The binder, a nanobody, covered a stretch of helix on an Arm DNA-binding domain-containing protein from Bacteroides, together with the loop leading into that helix and the edge of a nearby strand. All structures and binding effects described here were computed, and none was measured.

Target sequence: MSKVNFVLLRLKQKKQDMITSVKLMLNKSRILNNGSYPLVFQVIHNRRKKLLYTGYRVKEEVFDELEGKIMNGVSSTFTATEVVKMNRELRKMRNRIDTRIRQLER

Starting nanobody sequence: QVQLQESGGGLVQPGGSLRLSCAASGSTFSDNTMGWYRQTPGNQRELVATISSDGTIEYADSLKGRFTISRENAENTVYLQMNSLKPEDTAIYYCKYFGFRRGFGPSIYWGQGTQVTVSS

Predicted structure:
């Protein structure tokens, strides 16, 4: 029953703890004066969570949580050109985070 | 810290024309979008027209053909030529400056607004 089963269970737990995820999301615990929320990357690495602030702030109705992007044509505040620029920069930030994570896992 | 100075509003009869100007000064951004929004009482500000520093232009669909936006990049100044004005164009017109710097969130500035009134 024995020590071998115990060791195998510990190895399975250790593998789970190495899961890394990155998600672009609204930090809804910090509503701002104009009803917008900070846009953040949630990074989970070795069961530790960190929020990386993008400097972007948007209202909930203009952010697509499923696709992780600012929606075009929804906001009276942003034009199509502005949305394209913002989403492009957010994608570049994500790529830098992904690259940094790969470097740390080596 | 961008400062915006608007001018050119006023009272005009239906069918008339006005030209709005907005000059940006201070710590401006080379990559920017400037434009005009308008607001009537009880409603949200709505897009009229924008023009980016690379020359890309957008108009509200309902205003095509009557309004023309242009800019002088060297002076960070945007103009809105409004022709064939209708009573429905009566509103406060606001200049917007959207400044973009890579690696940072956008910087958004609004002017104080200039009244446009179209009435007999």
């Amino acid at each position: 029953m024995s020590k071998v089963n115990f060791v195998l269970l510990r190895l399975k737990q250790k593998k789970q703890d190495m899961i890394t995820s990155v998600k672009l999301m609204l930090n809804k615990s910090r509503i701002l004066n104009n009803g917008s929320y900070p846009l953040v990357f949630q990074v989970i690495h070795n069961r530790r969570k960190k929020l990386l602030y993008t400097g972007y702030r948007v209202k909930e109705e203009v952010f697509d949580e499923l696709e992780g992007k600012i929606m075009n044509g929804v906001s009276s505040t942003f034009t199509a050109t502005e949305v394209v620029k913002m989403n492009r920069e957010l994608r570049k930030m994500r790529n830098r985070i992904d690259t940094r994570i790969r470097q740390l896992e080596r | 810290q961008v400062q915006l100075q608007e001018s050119g509003g006023g009272l005009v009869q239906p069918g008339g024309s006005l030209r709005l100007s907005c000059a940006a000064s201070g710590s401006t951004f080379s990559d920017n979008t400037m434009g005009w929004y308008r607001q009537t009482p009880g409603n949200q500000r709505e897009l009229v027209a924008t023009i980016s520093s690379d020359g890309t232009i957008e108009y509200a669909d309902s205003l095509k053909g009557r309004f023309t936006i242009s800019r002088e990049n060297a002076e960070n100044t945007v103009y809105l030529q409004m022709n064939s004005l209708k009573p429905e164009d009566t509103a406060i017109y606001y200049c917007k400056y959207f400044g973009f710097r890579r690696g940072f969130g956008p910087s958004i500035y609004w002017g104080q607004g200039t009244q446009v009134t179209v009435s007999s």

Numbering runs sequentially along each chain, without an antibody numbering scheme. The target's helix offered acidic Glu82 and Glu89, basic Lys85, Lys92 and Arg96, and nonpolar Met86 and Met93. Thr77, Phe78 and Thr79 lay in the preceding loop, and Tyr56 on the strand. Each candidate carried substitutions in the binder and was compared with the current lead, initially the starting design.

## Candidate 1: position 98

Phe98→Lys scored far below the starting design. In CDR3, the phenylalanine had packed against the target's Phe78, Glu82 and Met86; with lysine, no reliable binding pose emerged. Although lysine could in principle pair with Glu82, a flexible, charged chain was probably a poor replacement for a ring among nonpolar neighbors.

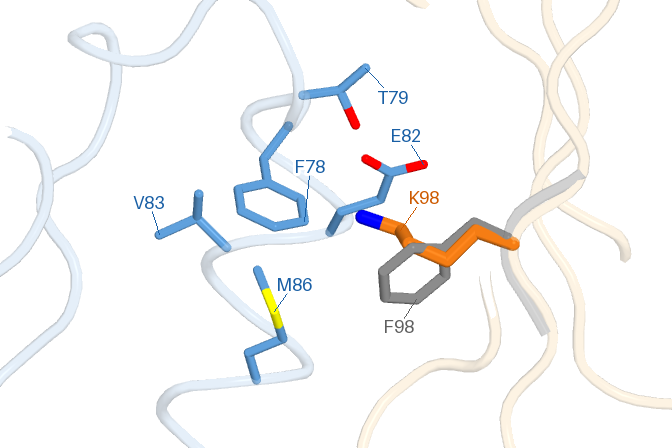
Phe98→Lys overlaid on the earlier pose near target Phe78, Glu82 and Met86, with the old side chain gray, the new one orange and target residues blue. The close-ups each come from a single predicted structure, whose polar contacts are dashed; a bond that most other predictions lack is treated as absent in the text.

## Candidate 2: positions 58 and 106

Glu58→Lys with Pro106→Asp was expected to reduce affinity. Glu58 in CDR2 had hydrogen-bonded to target Thr81 and to the backbone of Ala80 and Thr81, while Pro106 in CDR3 had rested on target Tyr56. Lysine cannot accept hydrogen bonds as a carboxylate does, and aspartate offers little nonpolar surface. Either could explain why this candidate could not be placed with confidence.

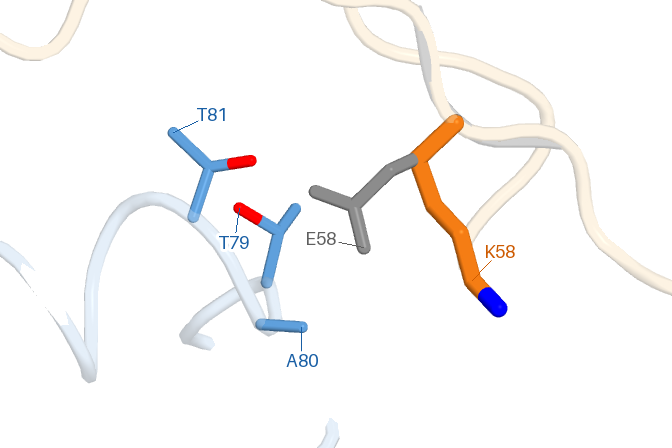
Glu58→Lys overlaid on the earlier pose beside target Thr79, Ala80 and Thr81.

## Candidate 3: positions 98 and 106

Combining Phe98→Ile and Pro106→Ile gave a score far below the current lead. The contacts with target Phe78, Glu82, Met86 and Tyr56 gave way to an uncertain pose. Both new side chains were hydrophobic, suggesting that shape mattered as well as nonpolar character at one or both positions.

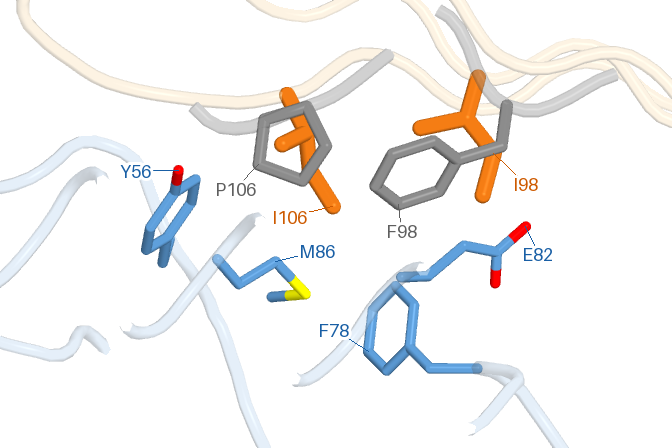
Phe98→Ile and Pro106→Ile with target Tyr56, Phe78, Glu82 and Met86.

## Candidate 4: positions 98 and 105

Phe98→Gly with Gly105→Tyr was expected to reduce affinity sharply. Gly105 in CDR3 had only grazed target Thr54, Gly55 and Tyr56. The pair removed the ring beside target Phe78 and added one where space may have been limited, but without a dependable pose their effects could not be separated.

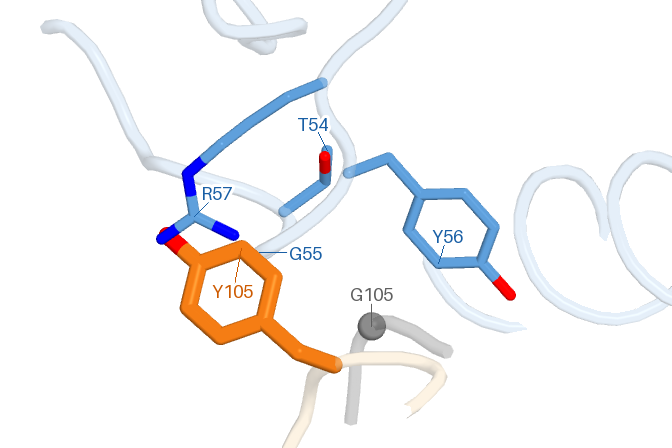
Gly105→Tyr overlaid on the earlier pose near target Thr54, Gly55, Tyr56 and Arg57.

## Candidate 5: positions 32 and 102

Asn32→Ala plus Arg102→Ser scored far below the current lead, and the binding mode became uncertain. Asn32 in CDR1 had scarcely reached target Lys85, and Arg102 in CDR3 had sat near the similarly charged target Lys92. Removing that repulsion would ordinarily help, so the contacts did not explain the result.

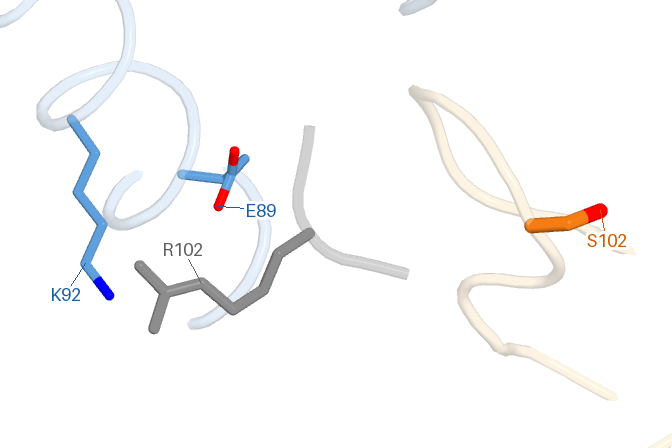
Arg102→Ser overlaid on the earlier pose near target Glu89 and Lys92.

## Candidate 6: positions 98 and 100

A large reduction in affinity was expected from Phe98→Leu with Phe100→Pro. Besides the ring at 98, CDR3 lost the one at 100, which had lain against target Glu89. No convincing pose remained. Leucine lacks a flat aromatic face and proline restricts the backbone, so poorer packing and a distorted loop were both plausible.

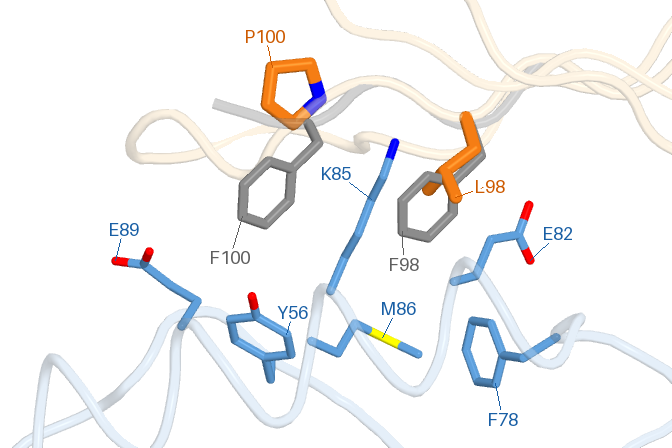
Phe98→Leu and Phe100→Pro overlaid on the earlier pose near target Tyr56, Phe78, Met86 and Glu89.

## Candidate 7: positions 98 and 105

With Phe98→Ile and Gly105→Ile, the design scored far below the current lead and had no well-defined pose. Isoleucine again replaced the ring beside target Phe78 and Met86. The second isoleucine may also have crowded target Thr54 to Tyr56, or prevented a backbone turn that glycine allowed.

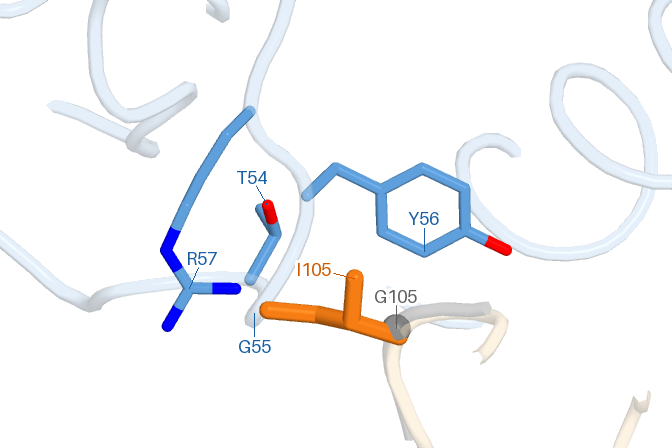
Gly105→Ile overlaid on the earlier pose near target Thr54, Gly55, Tyr56 and Arg57.

## Candidate 8: positions 52 and 103

Ser52→Thr with Gly103→Lys scored about level with the current lead, which was retained. Position 52 in CDR2 traded a faint contact with target Lys85 for one with Thr81. Gly103 in CDR3 had bonded through its backbone to target Glu89, whereas lysine found no stable partner. Binder Glu58 also lost its packing on target Ala80 and its bond to the Thr81 backbone. Why these losses cost so little was unclear.

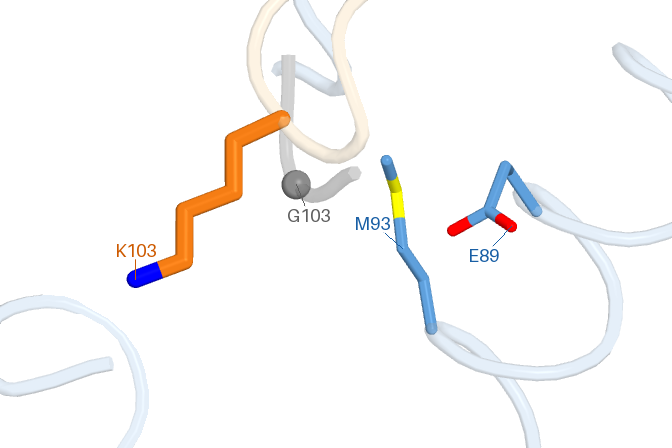
Gly103→Lys with target Glu89 and Met93.

## Candidate 9: positions 58 and 106

Glu58→Arg together with Pro106→Ile was expected to reduce affinity greatly, and the pose was unresolved. Like lysine, arginine could not take over the glutamate's acceptor role at target Ala80 and Thr81. Isoleucine might also have fitted poorly against target Tyr56, so charge reversal was only one possible cause.

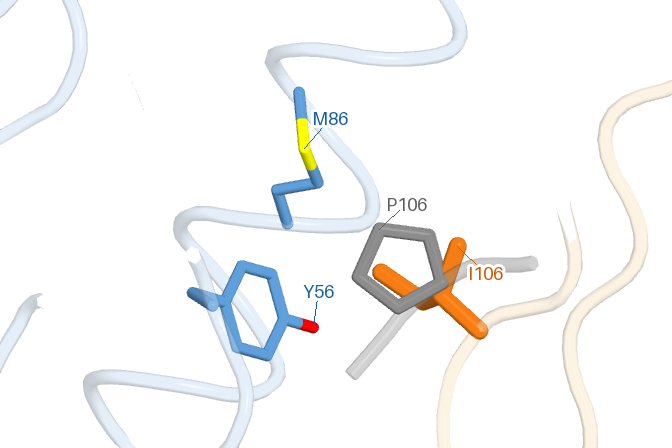
Pro106→Ile overlaid on the earlier pose near target Tyr56 and Met86.

## Candidate 10: position 108

Ile108→Leu scored above the current lead and replaced it. Isoleucine, late in CDR3, had packed on target Phe78, yet leucine only brushed Thr77 and Phe78. Elsewhere, binder Tyr37 gained packing on target Thr77, Phe98 reached target Tyr56 as Pro106 left it, and Phe100 shifted from target Glu89 to Glu82. Moving the side chain's branch away from the backbone may have let the surrounding residues settle better.

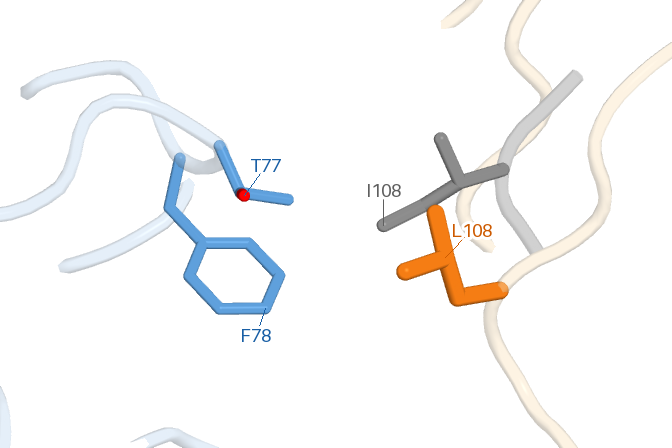
Ile108→Leu with target Thr77 and Phe78.

## Candidate 11: positions 98 and 102

Phe98→Ser with Arg102→Leu scored far below the new lead, leaving no trustworthy pose. By then Phe98 touched target Tyr56, Phe78, Glu82 and Met86, a surface that small, polar serine could hardly cover. Arg102 had packed on target Met93 and Arg96 despite sharing the latter's charge, and its replacement may have contributed too.

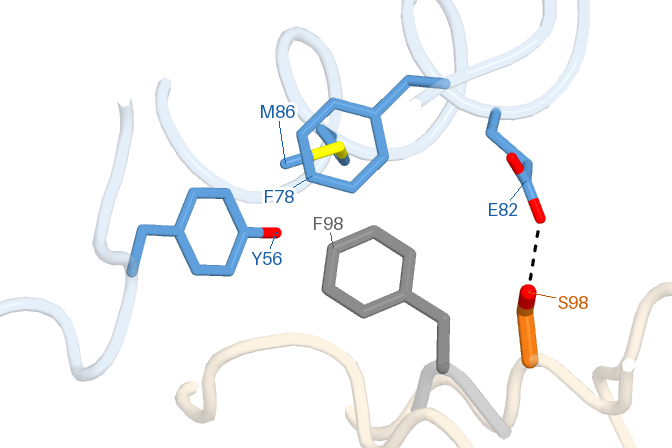
Phe98→Ser with target Tyr56, Phe78, Glu82 and Met86.

## Candidate 12: positions 102 and 104

Arg102→Asp with Phe104→Leu was expected to enhance affinity, and both were carried forward. Where arginine had faced a like charge, aspartate formed salt bridges with target Lys92 and Arg96, plus hydrogen bonds involving backbone with Glu89 and Arg96. Leu104 lightly touched target Met93 and Arg96, whereas the phenylalanine had made no lasting contact. Binder Phe100 and Gly103 also re-engaged target Glu89. Complementary charge was a likely explanation, although neither substitution was tested alone.

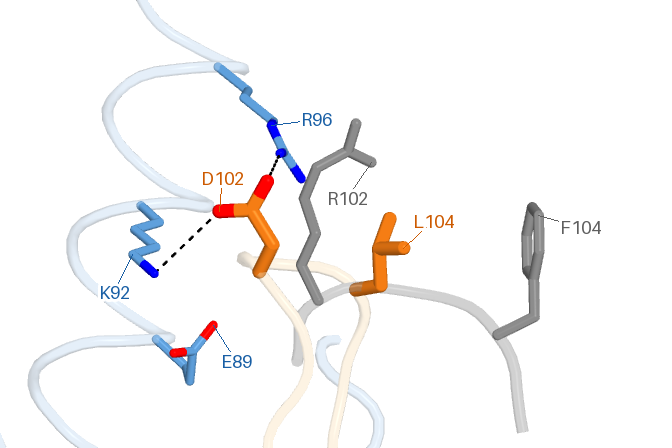
Arg102→Asp and Phe104→Leu near target Glu89, Lys92 and Arg96, with the old binder overlaid on the new pose.

## Candidate 13: positions 33 and 108

The pair Thr33→Ser and Leu108→Val scored far below the current lead. In CDR1, serine kept threonine's hydrogen bond to target Glu82 but lost its packing there. Valine, like leucine, merely skimmed target Phe78. Further away, binder Phe100 left target Met86, and Asp102 lost its bonds to target Lys92 and Glu89 while lying near the latter's negative charge. Trimming these side chains apparently unsettled the wider interface.

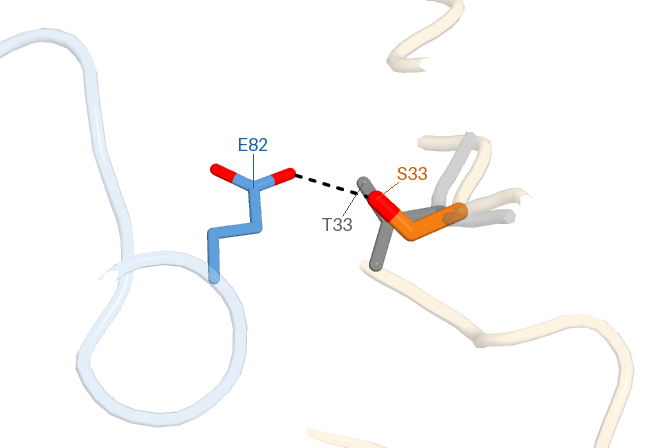
Thr33→Ser with target Glu82.

## Candidate 14: positions 31 and 100

Asp31→Ser with Phe100→Lys was expected to reduce affinity substantially, and no clear pose was found. Asp31 in CDR1 had formed salt bridges with target Lys85 and Arg88, while Phe100 had spread across target Glu82, Lys85, Met86 and Glu89. Losing an acid and adding a base near Lys85 was probably unfavorable, as was giving up the ring.

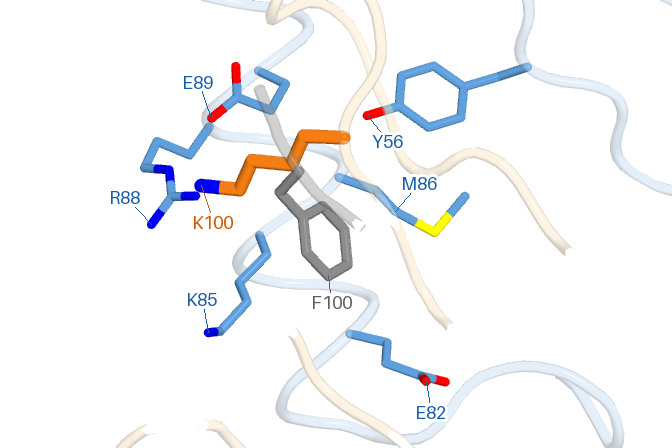
Phe100→Lys overlaid on the earlier pose near target Glu82, Lys85, Met86 and Glu89.

## Candidate 15: position 103

Gly103→Leu scored below the current lead. The glycine's backbone bond to target Glu89 was exchanged for glancing contacts with Met93 and Arg96. Binder Asp102 lost its salt bridge to target Lys92 and its backbone hydrogen bond with Arg96, and Pro106 left target Gly55. Since lysine had been tolerated here earlier, alongside Ser52→Thr, glycine may have mattered mainly once there was a neighboring aspartate to position.

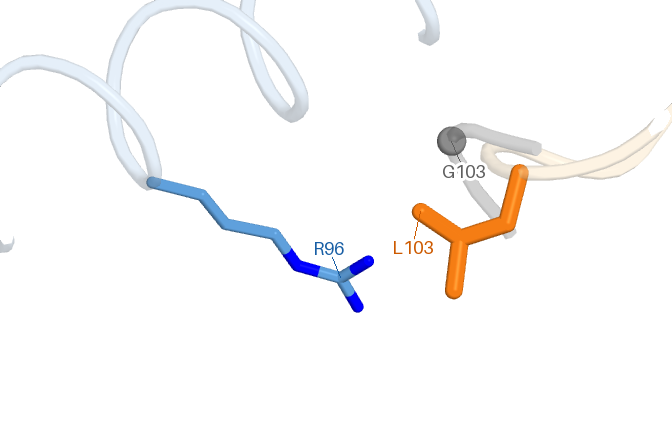
Gly103→Leu near target Arg96, with the old binder overlaid on the new pose.

## Candidate 16: positions 56 and 106

Thr56→Ile with Pro106→Ala scored above the current lead, and both were kept. In CDR2, isoleucine packed on target Thr81, which threonine had hardly reached. Proline had lain against target Gly55 and Tyr56; alanine kept the Tyr56 contact and added a backbone-to-backbone hydrogen bond with target Thr54. Binder Leu104 and Gly105 gained backbone bonds to target Glu89, and Leu104 packed on target Arg96. Alanine's free backbone NH and greater flexibility may have helped, though isoleucine could share the credit.

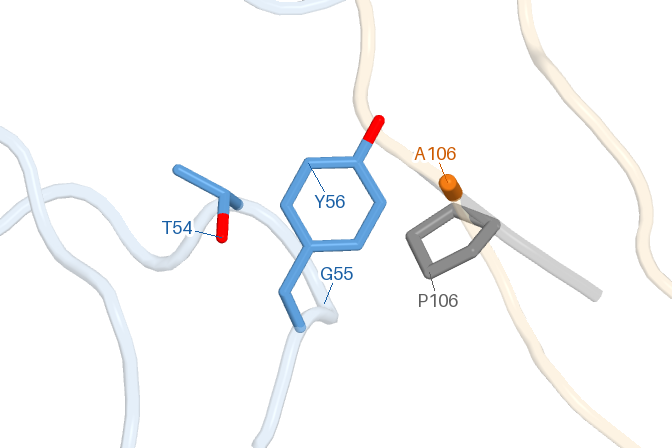
Pro106→Ala with target Thr54, Gly55 and Tyr56.

## What the target wants from a binder

Candidate 16 was the best design overall, scoring far above the start with a confidently predicted interface. It carried Thr56→Ile, Arg102→Asp, Phe104→Leu, Pro106→Ala and Ile108→Leu.

Final sequence: QVQLQESGGGLVQPGGSLRLSCAASGSTFSDNTMGWYRQTPGNQRELVATISSDGIIEYADSLKGRFTISRENAENTVYLQMNSLKPEDTAIYYCKYFGFRDGLGASLYWGQGTQVTVSS

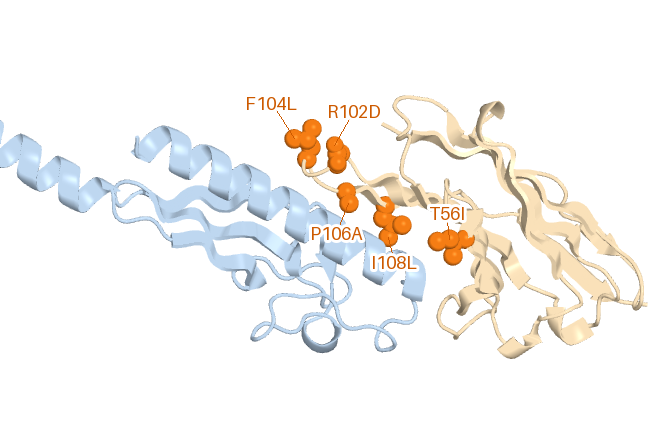
The whole final complex, with the target pale blue, the binder pale orange and side chains that differ from the start as orange spheres.

The predictions favored an aromatic center: binder Phe98 against target Tyr56, Phe78, Glu82 and Met86, with Phe100 alongside on the helix. Around it they favored matched charges, with binder Asp31 and Asp54 facing target Lys85, Asp102 facing Lys92, and Lys96 facing Glu82. Binder Glu58 supplied a hydrogen-bond acceptor at target Thr79 to Thr81, supported by packing from Tyr37, Leu47, Thr50 and Ile56.

In CDR3, the preferred loop turned its backbone toward target Glu89, with glycine at 103 and 105, leucine at 104 and 108, and alanine at 106. The predictions argued most directly against lysine at 98 and leucine at 103. Evidence from paired substitutions also discouraged other replacements of Phe98 or Phe100, positive charge at 58, bulk at 105, and shortening positions 33 and 108 together.